Designing a minibinder against a bacterial DUF1788 domain protein

This site asks a binder to cover a stretch of leucines, isoleucines and aromatic rings while also accommodating the charged side chains and backbone polar groups around it. The target is a bacterial DUF1788 domain-containing protein, and the binder is a helical chain of 63 residues.

Target sequence: MTGTLFTDVSLDRSIAALRSDLLEASGPKISTMRNYRFAILVYDPTEEFKLRRLIRNLSDDLKGGGWNVRSISLHQLLLNRIKAEDPKLIESTIRMEHRLYERDPDRALNHLKDKLSHYIDGVDGIAKDVVNLIDEFATENPLVVNRTLVLLARTGALYPFFRSSALLKLIDGKMRNLPVVLLYPGKRQDLNALSFMGELSADRDYRPRIYS

Starting binder sequence: SKEIKIKLLIIYYLYAILKLGYKDDEEKLEKLLNAYAFVMFNLDKFSEEELEKFLKKFEKEIK

A model of the two together, with the target as the first chain:
């Protein structure tokens, strides 16, 4: 009970802080750079249902105030690519995995990685889908960029193959000055790796604000 | 070992994506996604025996 109550309050505070920063009079203030509007909201995976409710409430509130809000599900982007794939390739992959997964789990895992890696890690995979959707959304709302929000959601489904640092690297500079918030199910220390990546590319000074 | 069970969980989840996503059974996949994410982001709270129970339940759902 005590741990659950504390966690509930912490997530509410993160959402409230994010909302306040989005609504700044001079435009969304969700990074340390005036022309860079990417932020990360960290949440405990045990609170996934609460997060979805709070994000829906935030989105509804923003829309009621004249905002445009789009949620991009990274899980759905992967499913879309699988559904578009050659059925013979899918069926052969399923047959191979059925033969392998109890007898040779290392080979089974490597086989799946080989089949899925370009969707998840490649420049022409999910990151390109995200860039295309952001581009479309910005083009649809060209006069209201300061009141247009993109949420990147459902990253948990892609663990451990998805790394938020890899996604950020591939979409950096391609967000059309829209505020973009990554909903990250994880721990604060996972984001230390993102901070170290920002410091490793310090000549660009890309430091997202982290709400946790 | 716990490491092997984690590998099997990842394999079962990716297999579920291929099988249930291809068959357009998205409601069942959504339930498995939520359960998978819960376990993977809380691995330190699960014993090897608890992971084994989860694996058996997950496997039943994807077969």
């Amino acid at each position: 009970m005590t741990g659950t109550l504390f966690t509930d309050v912490s997530l509410d505070r993160s959402i409230a802080a994010l909302r306040s920063d989005l609504l700044e009079a001079s435009g969304p203030k969700i990074s340390t750079m005036r022309n860079y509007r990417f932020a990360i909201l960290v949440y405990d995976p045990t609170e996934e249902f609460k997060l979805r409710r709070l994000i829906r409430n935030l989105s509804d509130d923003l829309k009621g105030g004249g905002w445009n809000v789009r949620s991009i599900s990274l899980h759905q982007l992967l499913l879309n690519r699988i559904k578009a794939e050659d059925p013979k390739l899918i069926e052969s992959t399923i047959r191979m995995e059925h033969r392998l997964y109890e007898r040779d789990p290392d080979r089974a895992l490597n086989h799946l990685k080989d089949k899925l890696s370009h969707y998840i890690d490649g420049v022409d995979g999910i990151a390109k889908d995200v860039v295309n959707l952001i581009d479309e959304f910005a083009t649809e709302n060209p006069l209201v960029v300061n009141r247009t929000l993109v949420l990147l959601a459902r990253t948990g489904a892609l663990y451990p193959f998805f790394r938020s640092s890899a996604l950020l690297k591939l979409i950096d500079g391609k967000m059309r000055n829209l505020p973009v918030v990554l909903l990250y199910p994880g721990k604060r220390q996972d984001l230390n790796a993102l901070s170290f990546m920002g410091e490793l590319s310090a000549d660009r000074d890309y430091r997202p604000r982290i709400y946790s | 070992s716990k490491e092997i069970k984690i590998k099997l969980l990842i394999i079962y989840y990716l297999y579920a994506i291929l099988k249930l996503g291809y068959k357009d059974d998205e409601e069942k996949l959504e339930k498995l996604l939520n359960a998978y994410a819960f376990v993977m982001f809380n691995l330190d709270k699960f014993s090897e025996e608890e992971l084994e129970k989860f694996l058996k339940k997950f496997e039943k759902e994807i077969k």

All structures and binding outcomes here are computed, with no affinity measurements behind them. Each candidate makes substitutions in the binder and is compared with the parent sequence, meaning the best design so far.

1. Does the Y22Q, F41N candidate represent an improvement in binding to the target? No; predicted binding is about the same, and the parent sequence stays. Binder Tyr22 rests on target Pro87 and Ile90, while Gln22 keeps Ile90 and hydrogen-bonds to the backbone of Ile82 and Glu85. On the binder's second helix, Asn41 gives up most of the phenylalanine's packing, retaining target Pro45 and adding a backbone hydrogen bond with Lys187. Polar gains may offset the lost packing.

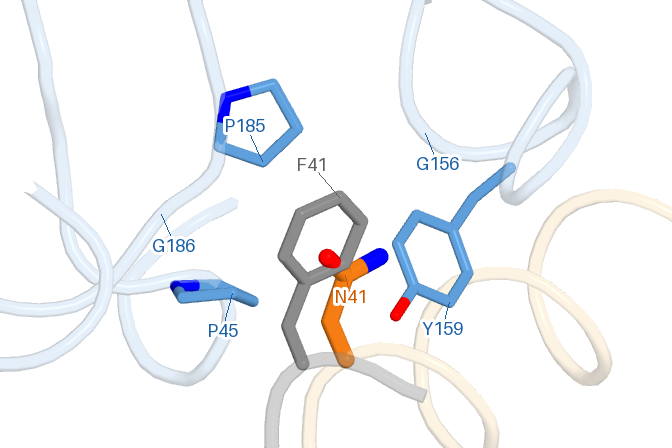
F41N near target Pro45, Gly156, Tyr159, Pro185 and Gly186, with the old side chain gray, the new one orange and target residues blue. Throughout, dashed lines are the polar contacts of just the one model drawn; the discussion ignores those that don't recur across predictions.

2. What is the expected binding outcome of L14Y? Probably improved binding, so this becomes the parent sequence. On the binder's first helix, Leu14 lies against target Leu112, Leu116 and Phe161. Tyr14 keeps these neighbors and adds hydrogen bonds to the backbone of Leu158 and Tyr159. The likely benefit is a ring that fills the hydrophobic space while delivering a hydroxyl to its polar edge.

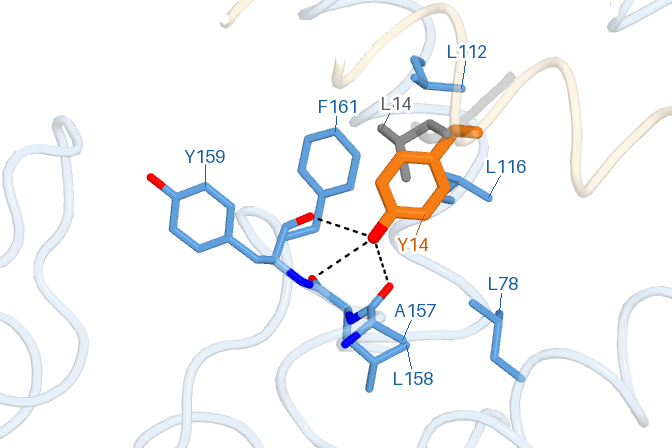
L14Y among target Leu112, Leu116, Leu158, Tyr159 and Phe161.

3. What do G21D, Y36M and M40F do to binding? They are predicted to impair it severely and are discarded. In the parent sequence, binder Gly21 grazes target Lys83, Tyr36 touches Ala157 and hydrogen-bonds to the Tyr159 backbone, and Met40 leans on Tyr159. Methionine cannot supply that tyrosine's hydroxyl, but the candidate has no reliable modelled placement, so the cause remains open.

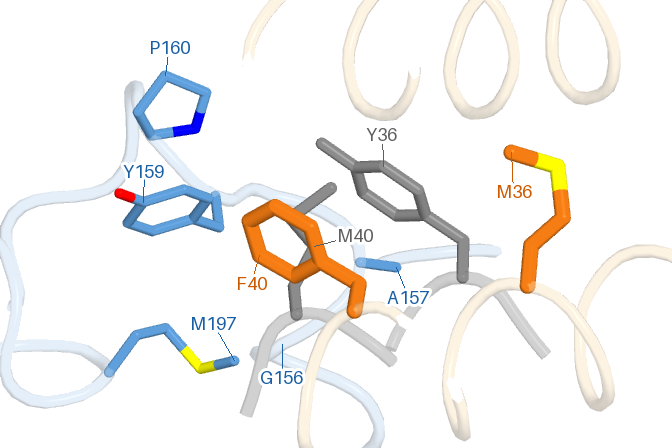
Y36M and M40F near target Ala157, Tyr159, Pro160 and Met197.

4. How should the L18F candidate be ranked against the parent sequence? Below it in predicted binding, so Leu18 stays. This first-helix leucine nestles among target Ile82, Ile90 and Ile94. Phenylalanine also reaches Thr93 and Leu112, but the binder shifts, and its Lys7 loses a salt bridge to target Asp106 while its Ile10 leaves Leu109 and Pro160. The ring may be too bulky to fit without displacing the helix.

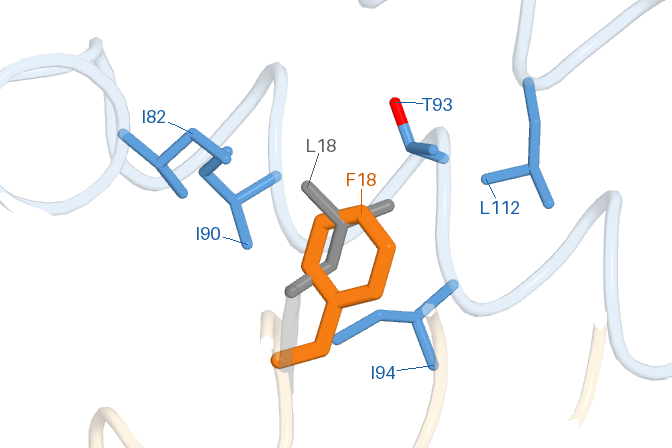
L18F beside target Ile82, Ile90, Thr93, Ile94 and Leu112.

5. Quick sanity check on Y14H with Y22F: gain, loss, or wash? A predicted wash, and neither is kept. Binder His14 loses target Leu116 and the hydrogen bond to Leu158, but still meets Leu112 and Phe161 and bonds to the Tyr159 backbone. Phe22 adds Ile82 and Lys83 to the tyrosine's contacts, and the binder shifts. Histidine may do much of Tyr14's job, or Phe22 may compensate.

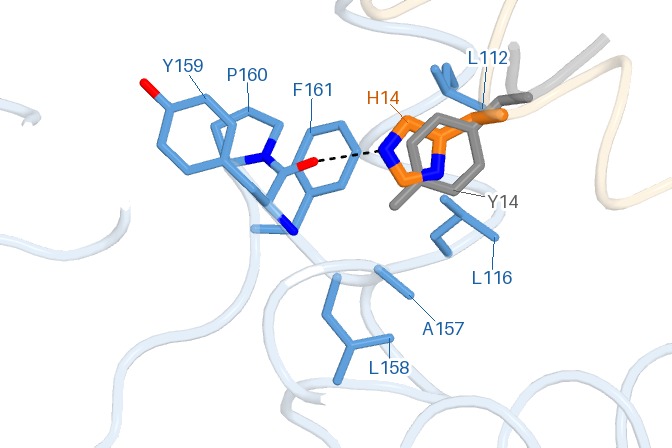
Y14H near target Leu112, Leu116, Leu158, Tyr159 and Phe161.

6. Is L8F with Y14S something I'd regret ordering? Probably; predicted binding gets worse, and the parent sequence stands. On the first helix, Phe8 adds target Tyr101 to the leucine's contact with Pro105. Ser14, however, touches only Leu112 and loses the tyrosine's backbone hydrogen bonds. Serine has a hydroxyl but seems too short to deliver it or fill the space, although Phe8 could share the blame.

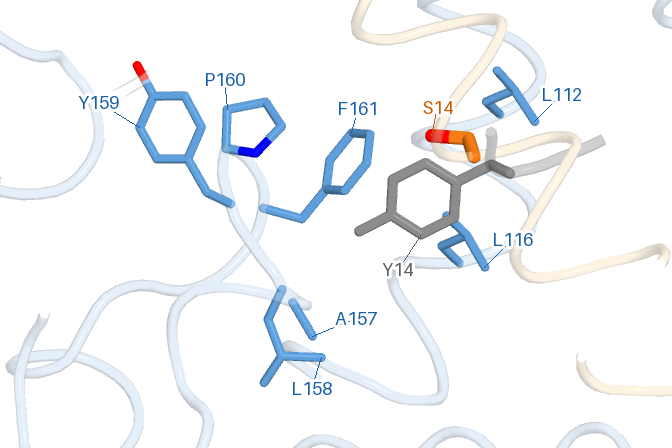
Y14S with target Leu112, Leu116, Leu158, Tyr159 and Phe161.

7. Does the L18H, D44F candidate improve binding? No, it is a large predicted regression and is dropped. Binder Leu18 sits among the target's isoleucines, whereas Asp44 on the second helix has no consistent partner. No dependable complex emerges for the candidate. A polar histidine plausibly suits that oily patch poorly, but its effect cannot be separated from that of Phe44.

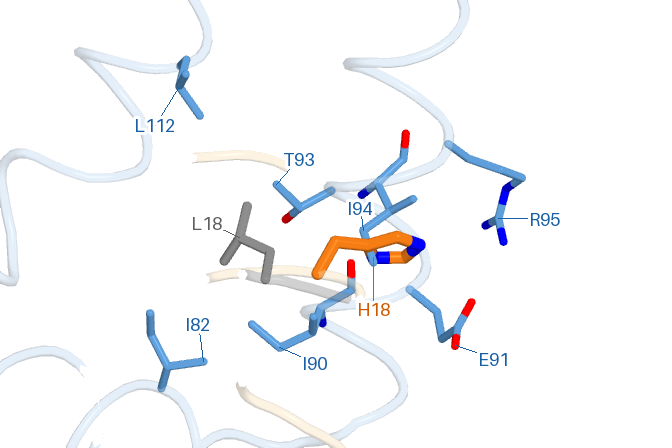
L18H laid onto the parent sequence's pose, near target Ile82, Ile90 and Ile94.

8. What binding outcome is expected from Y22H with Y36L? Probably diminished binding, so neither is retained. Binder His22 keeps target Ile90 and trades Pro87 for a hydrogen bond to the Ile82 backbone. Leu36 loses the tyrosine's hold on Ala157 and the Tyr159 backbone, and finds no stable replacement. The binder also shifts, breaking its salt bridge to target Asp106. Losing Tyr36 as an anchor is a plausible cause, though it is not isolated here.

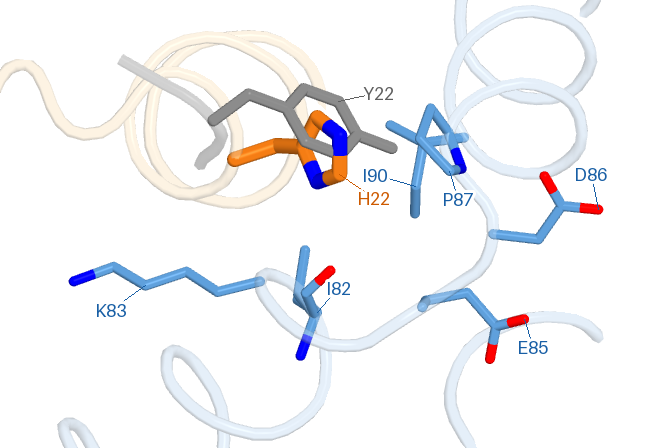
Y22H beside target Ile82, Lys83, Glu85, Pro87 and Ile90.

9. What do I11F, Y12D and L18R do to binding? They impair it greatly in the prediction and are set aside. In the parent sequence, binder Ile11 fits against target Tyr101, Pro105, Ala108 and Leu109, Tyr12 meets Tyr101, and Leu18 meets the isoleucines. The candidate cannot be placed with confidence. Adding bulk and two charges to this largely nonpolar helix face could cause both crowding and costly loss of hydration.

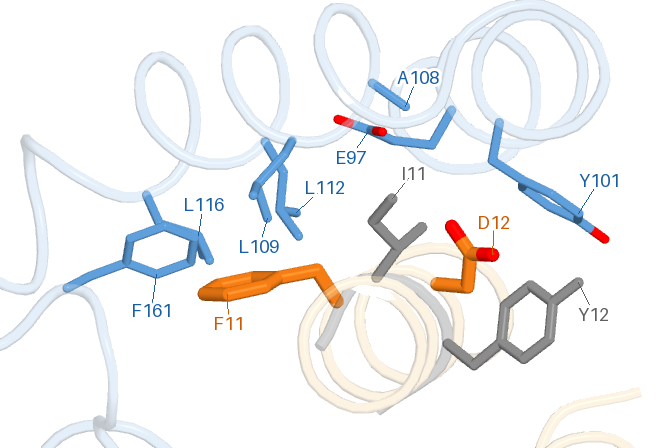
I11F and Y12D laid onto the parent sequence's pose, near target Glu97, Tyr101, Ala108 and Leu109.

10. Where does the G21M, K45F candidate rank against the parent sequence? Far below it in predicted binding, and it goes no further. Binder Gly21 only brushes target Lys83, and Lys45 only brushes Thr46. With no trustworthy model of the new complex, these faint contacts do not explain the drop. Methionine may need more room than the glycine's position offers.

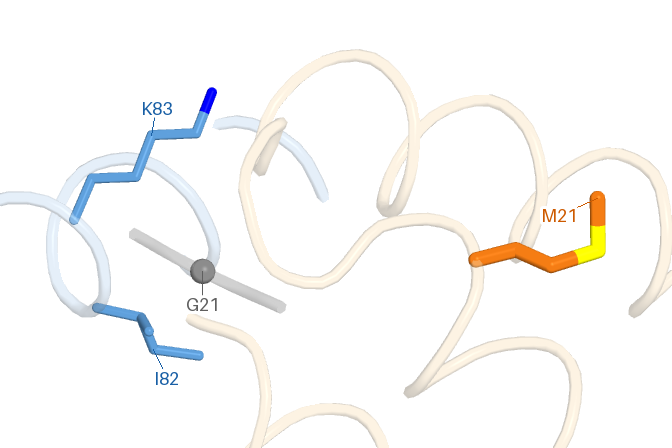
G21M laid onto the parent sequence's pose, beside target Ile82 and Lys83.

11. Is Y12V with M40F a gain, a loss, or a wash? A predicted loss, leaving the parent sequence in place. Binder Val12 gives up the tyrosine's contact with target Tyr101, while Phe40 rests on Tyr159 as methionine does. The binder shifts, separating its Lys7 from target Asp106 and its Ile11 from Pro105. Either the missing ring at 12 or the added ring at 40 could unsettle the fit.

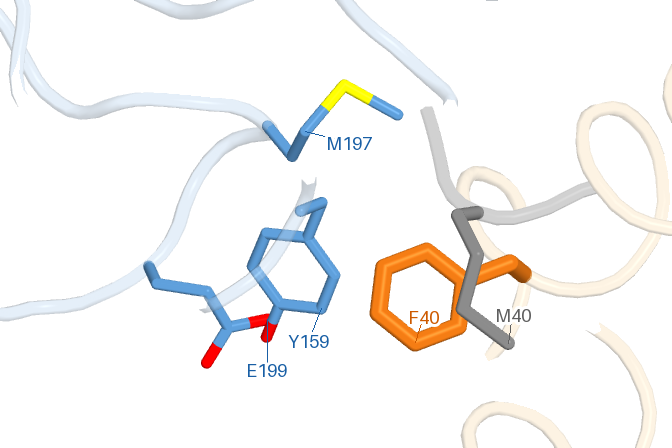
M40F near target Tyr159, Met197 and Glu199.

12. Would I regret ordering L8S, Y15L and M40I together? No, predicted binding improves, and all three enter the parent sequence. Binder Ser8 exchanges the leucine's Pro105 contact for a hydrogen bond to target Tyr101. Nearby, Leu15 keeps Ile94, Glu97 and His98 but releases Tyr101. Ile40 holds Tyr159 and adds Met197. More compact side chains may let the helices seat better, though no one substitution can take the credit.

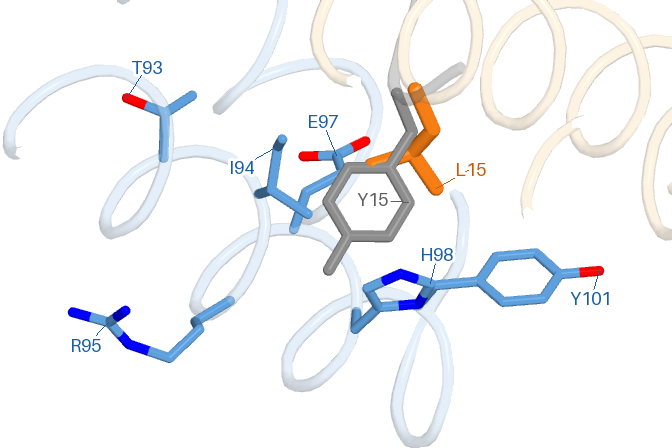
Y15L near target Ile94, Glu97, His98 and Tyr101.

13. Does the I10R, F41Y candidate represent an improvement? No, it is a steep predicted regression and is not kept. Binder Arg10 retains target Leu109 but replaces the isoleucine's packing against Tyr159 and Pro160 with a hydrogen bond to Tyr159 and a salt bridge to Glu199. Tyr41 keeps Pro45 but moves from Glu48, Pro185 and Met197 to Asp44, Thr46 and Lys187. The new polar links may not repay the disrupted nonpolar packing.

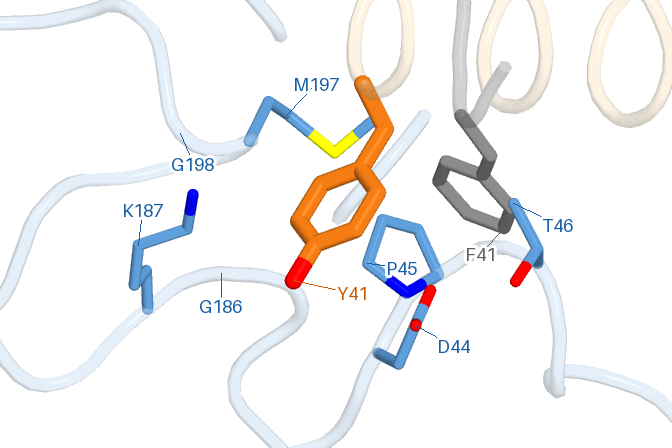
F41Y near target Asp44, Pro45, Thr46, Lys187 and Met197.

14. What is the expected outcome of G21A with A37E? Probably improved binding, and both are carried forward. Binder Ala21 settles against target Ile82, which glycine scarcely reaches, and alanine generally favors a helix. On the second helix, Ala37 has no lasting partner, whereas Glu37 forms salt bridges with target Arg52 and Arg154 and also touches Ala157. Charge matching and a snug methyl group could both contribute.

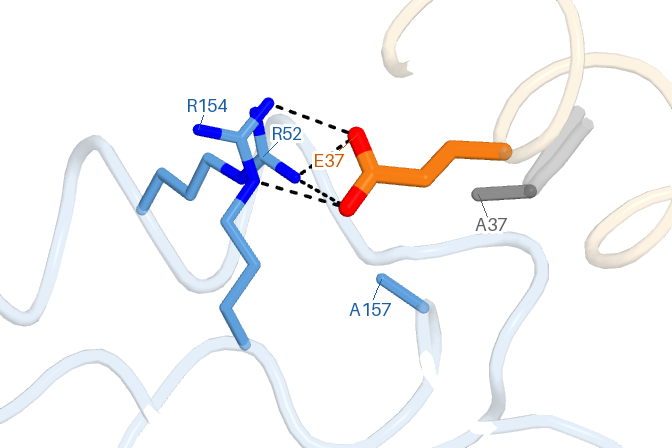
A37E with target Arg52, Arg154 and Ala157.

15. What do Y22Q and F41N do to binding in this parent sequence? They are predicted to enhance it, and both are kept. Binder Tyr22 now touches only target Ile90, while Gln22 also meets Lys83 and Pro87 and hydrogen-bonds to the backbone of Ile82 and Glu85. Asn41 keeps only Pro45, giving up Glu48, Gly156 and Met197. The same pair is neutral in candidate 1, so its value appears to depend on the substitutions made in between.

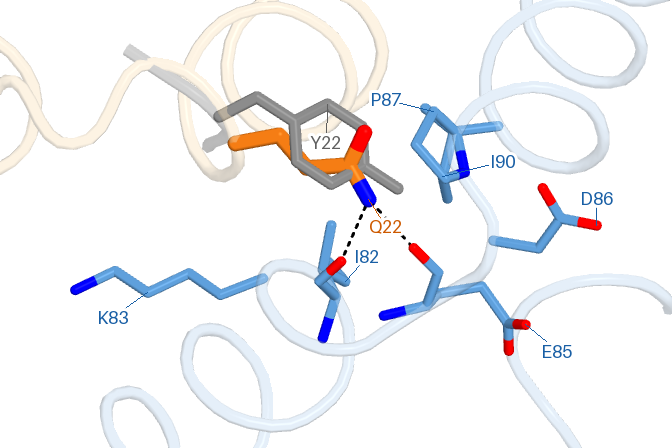
Y22Q beside target Ile82, Lys83, Glu85, Pro87 and Ile90.

The best design overall is candidate 15, which carries L8S, L14Y, Y15L, G21A, Y22Q, A37E, M40I and F41N. Its modelled interface is confident, and it is predicted to bind far better than the starting design.

Final binder sequence: SKEIKIKSLIIYYYLAILKLAQKDDEEKLEKLLNAYEFVINNLDKFSEEELEKFLKKFEKEIK

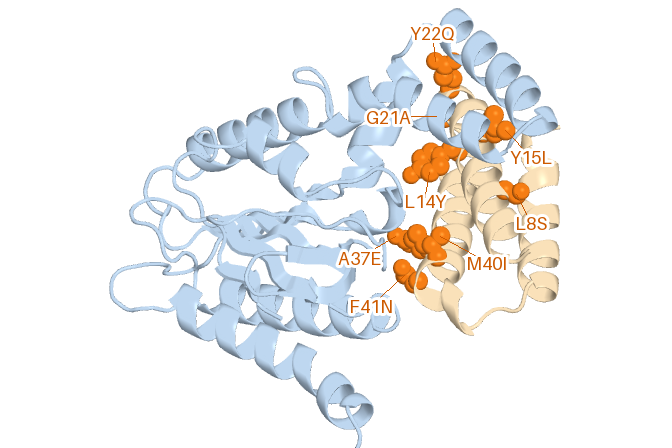
The whole final complex, with the target pale blue, the binder pale orange and side chains that differ from the start as orange spheres.

What does this target want from a binder? The predictions favor a first helix with moderately sized aliphatic side chains: Ile10 and Ile11 around target Leu109, Leu15 against Ile94, and Leu18 among the isoleucines. Binder position 14 favors a ring that can hydrogen-bond to the backbone around target Tyr159, and tyrosine there is the only gain traced to a single substitution. Binder Tyr12 against target Tyr101, Tyr36 at the Tyr159 backbone and Ile40 beside Met197 extend this core.

Around the edges, the favored designs match polar partners, with binder Ser8 at target Tyr101, Gln22 at the backbone of Ile82 and Glu85, and Glu37 between Arg52 and Arg154. Binder Lys7 and Asp24 pair with target Asp106 and Lys83. Position 21 appears to suit a small residue, and position 41 can do without a ring.

The predictions disfavor phenylalanine at 18. With less certainty, because the substitutions come in groups, they also argue against charges at 10, 12 or 18, histidine at 18, larger residues at 11 or 21, serine at 14, phenylalanine at 40 and the loss of Tyr36.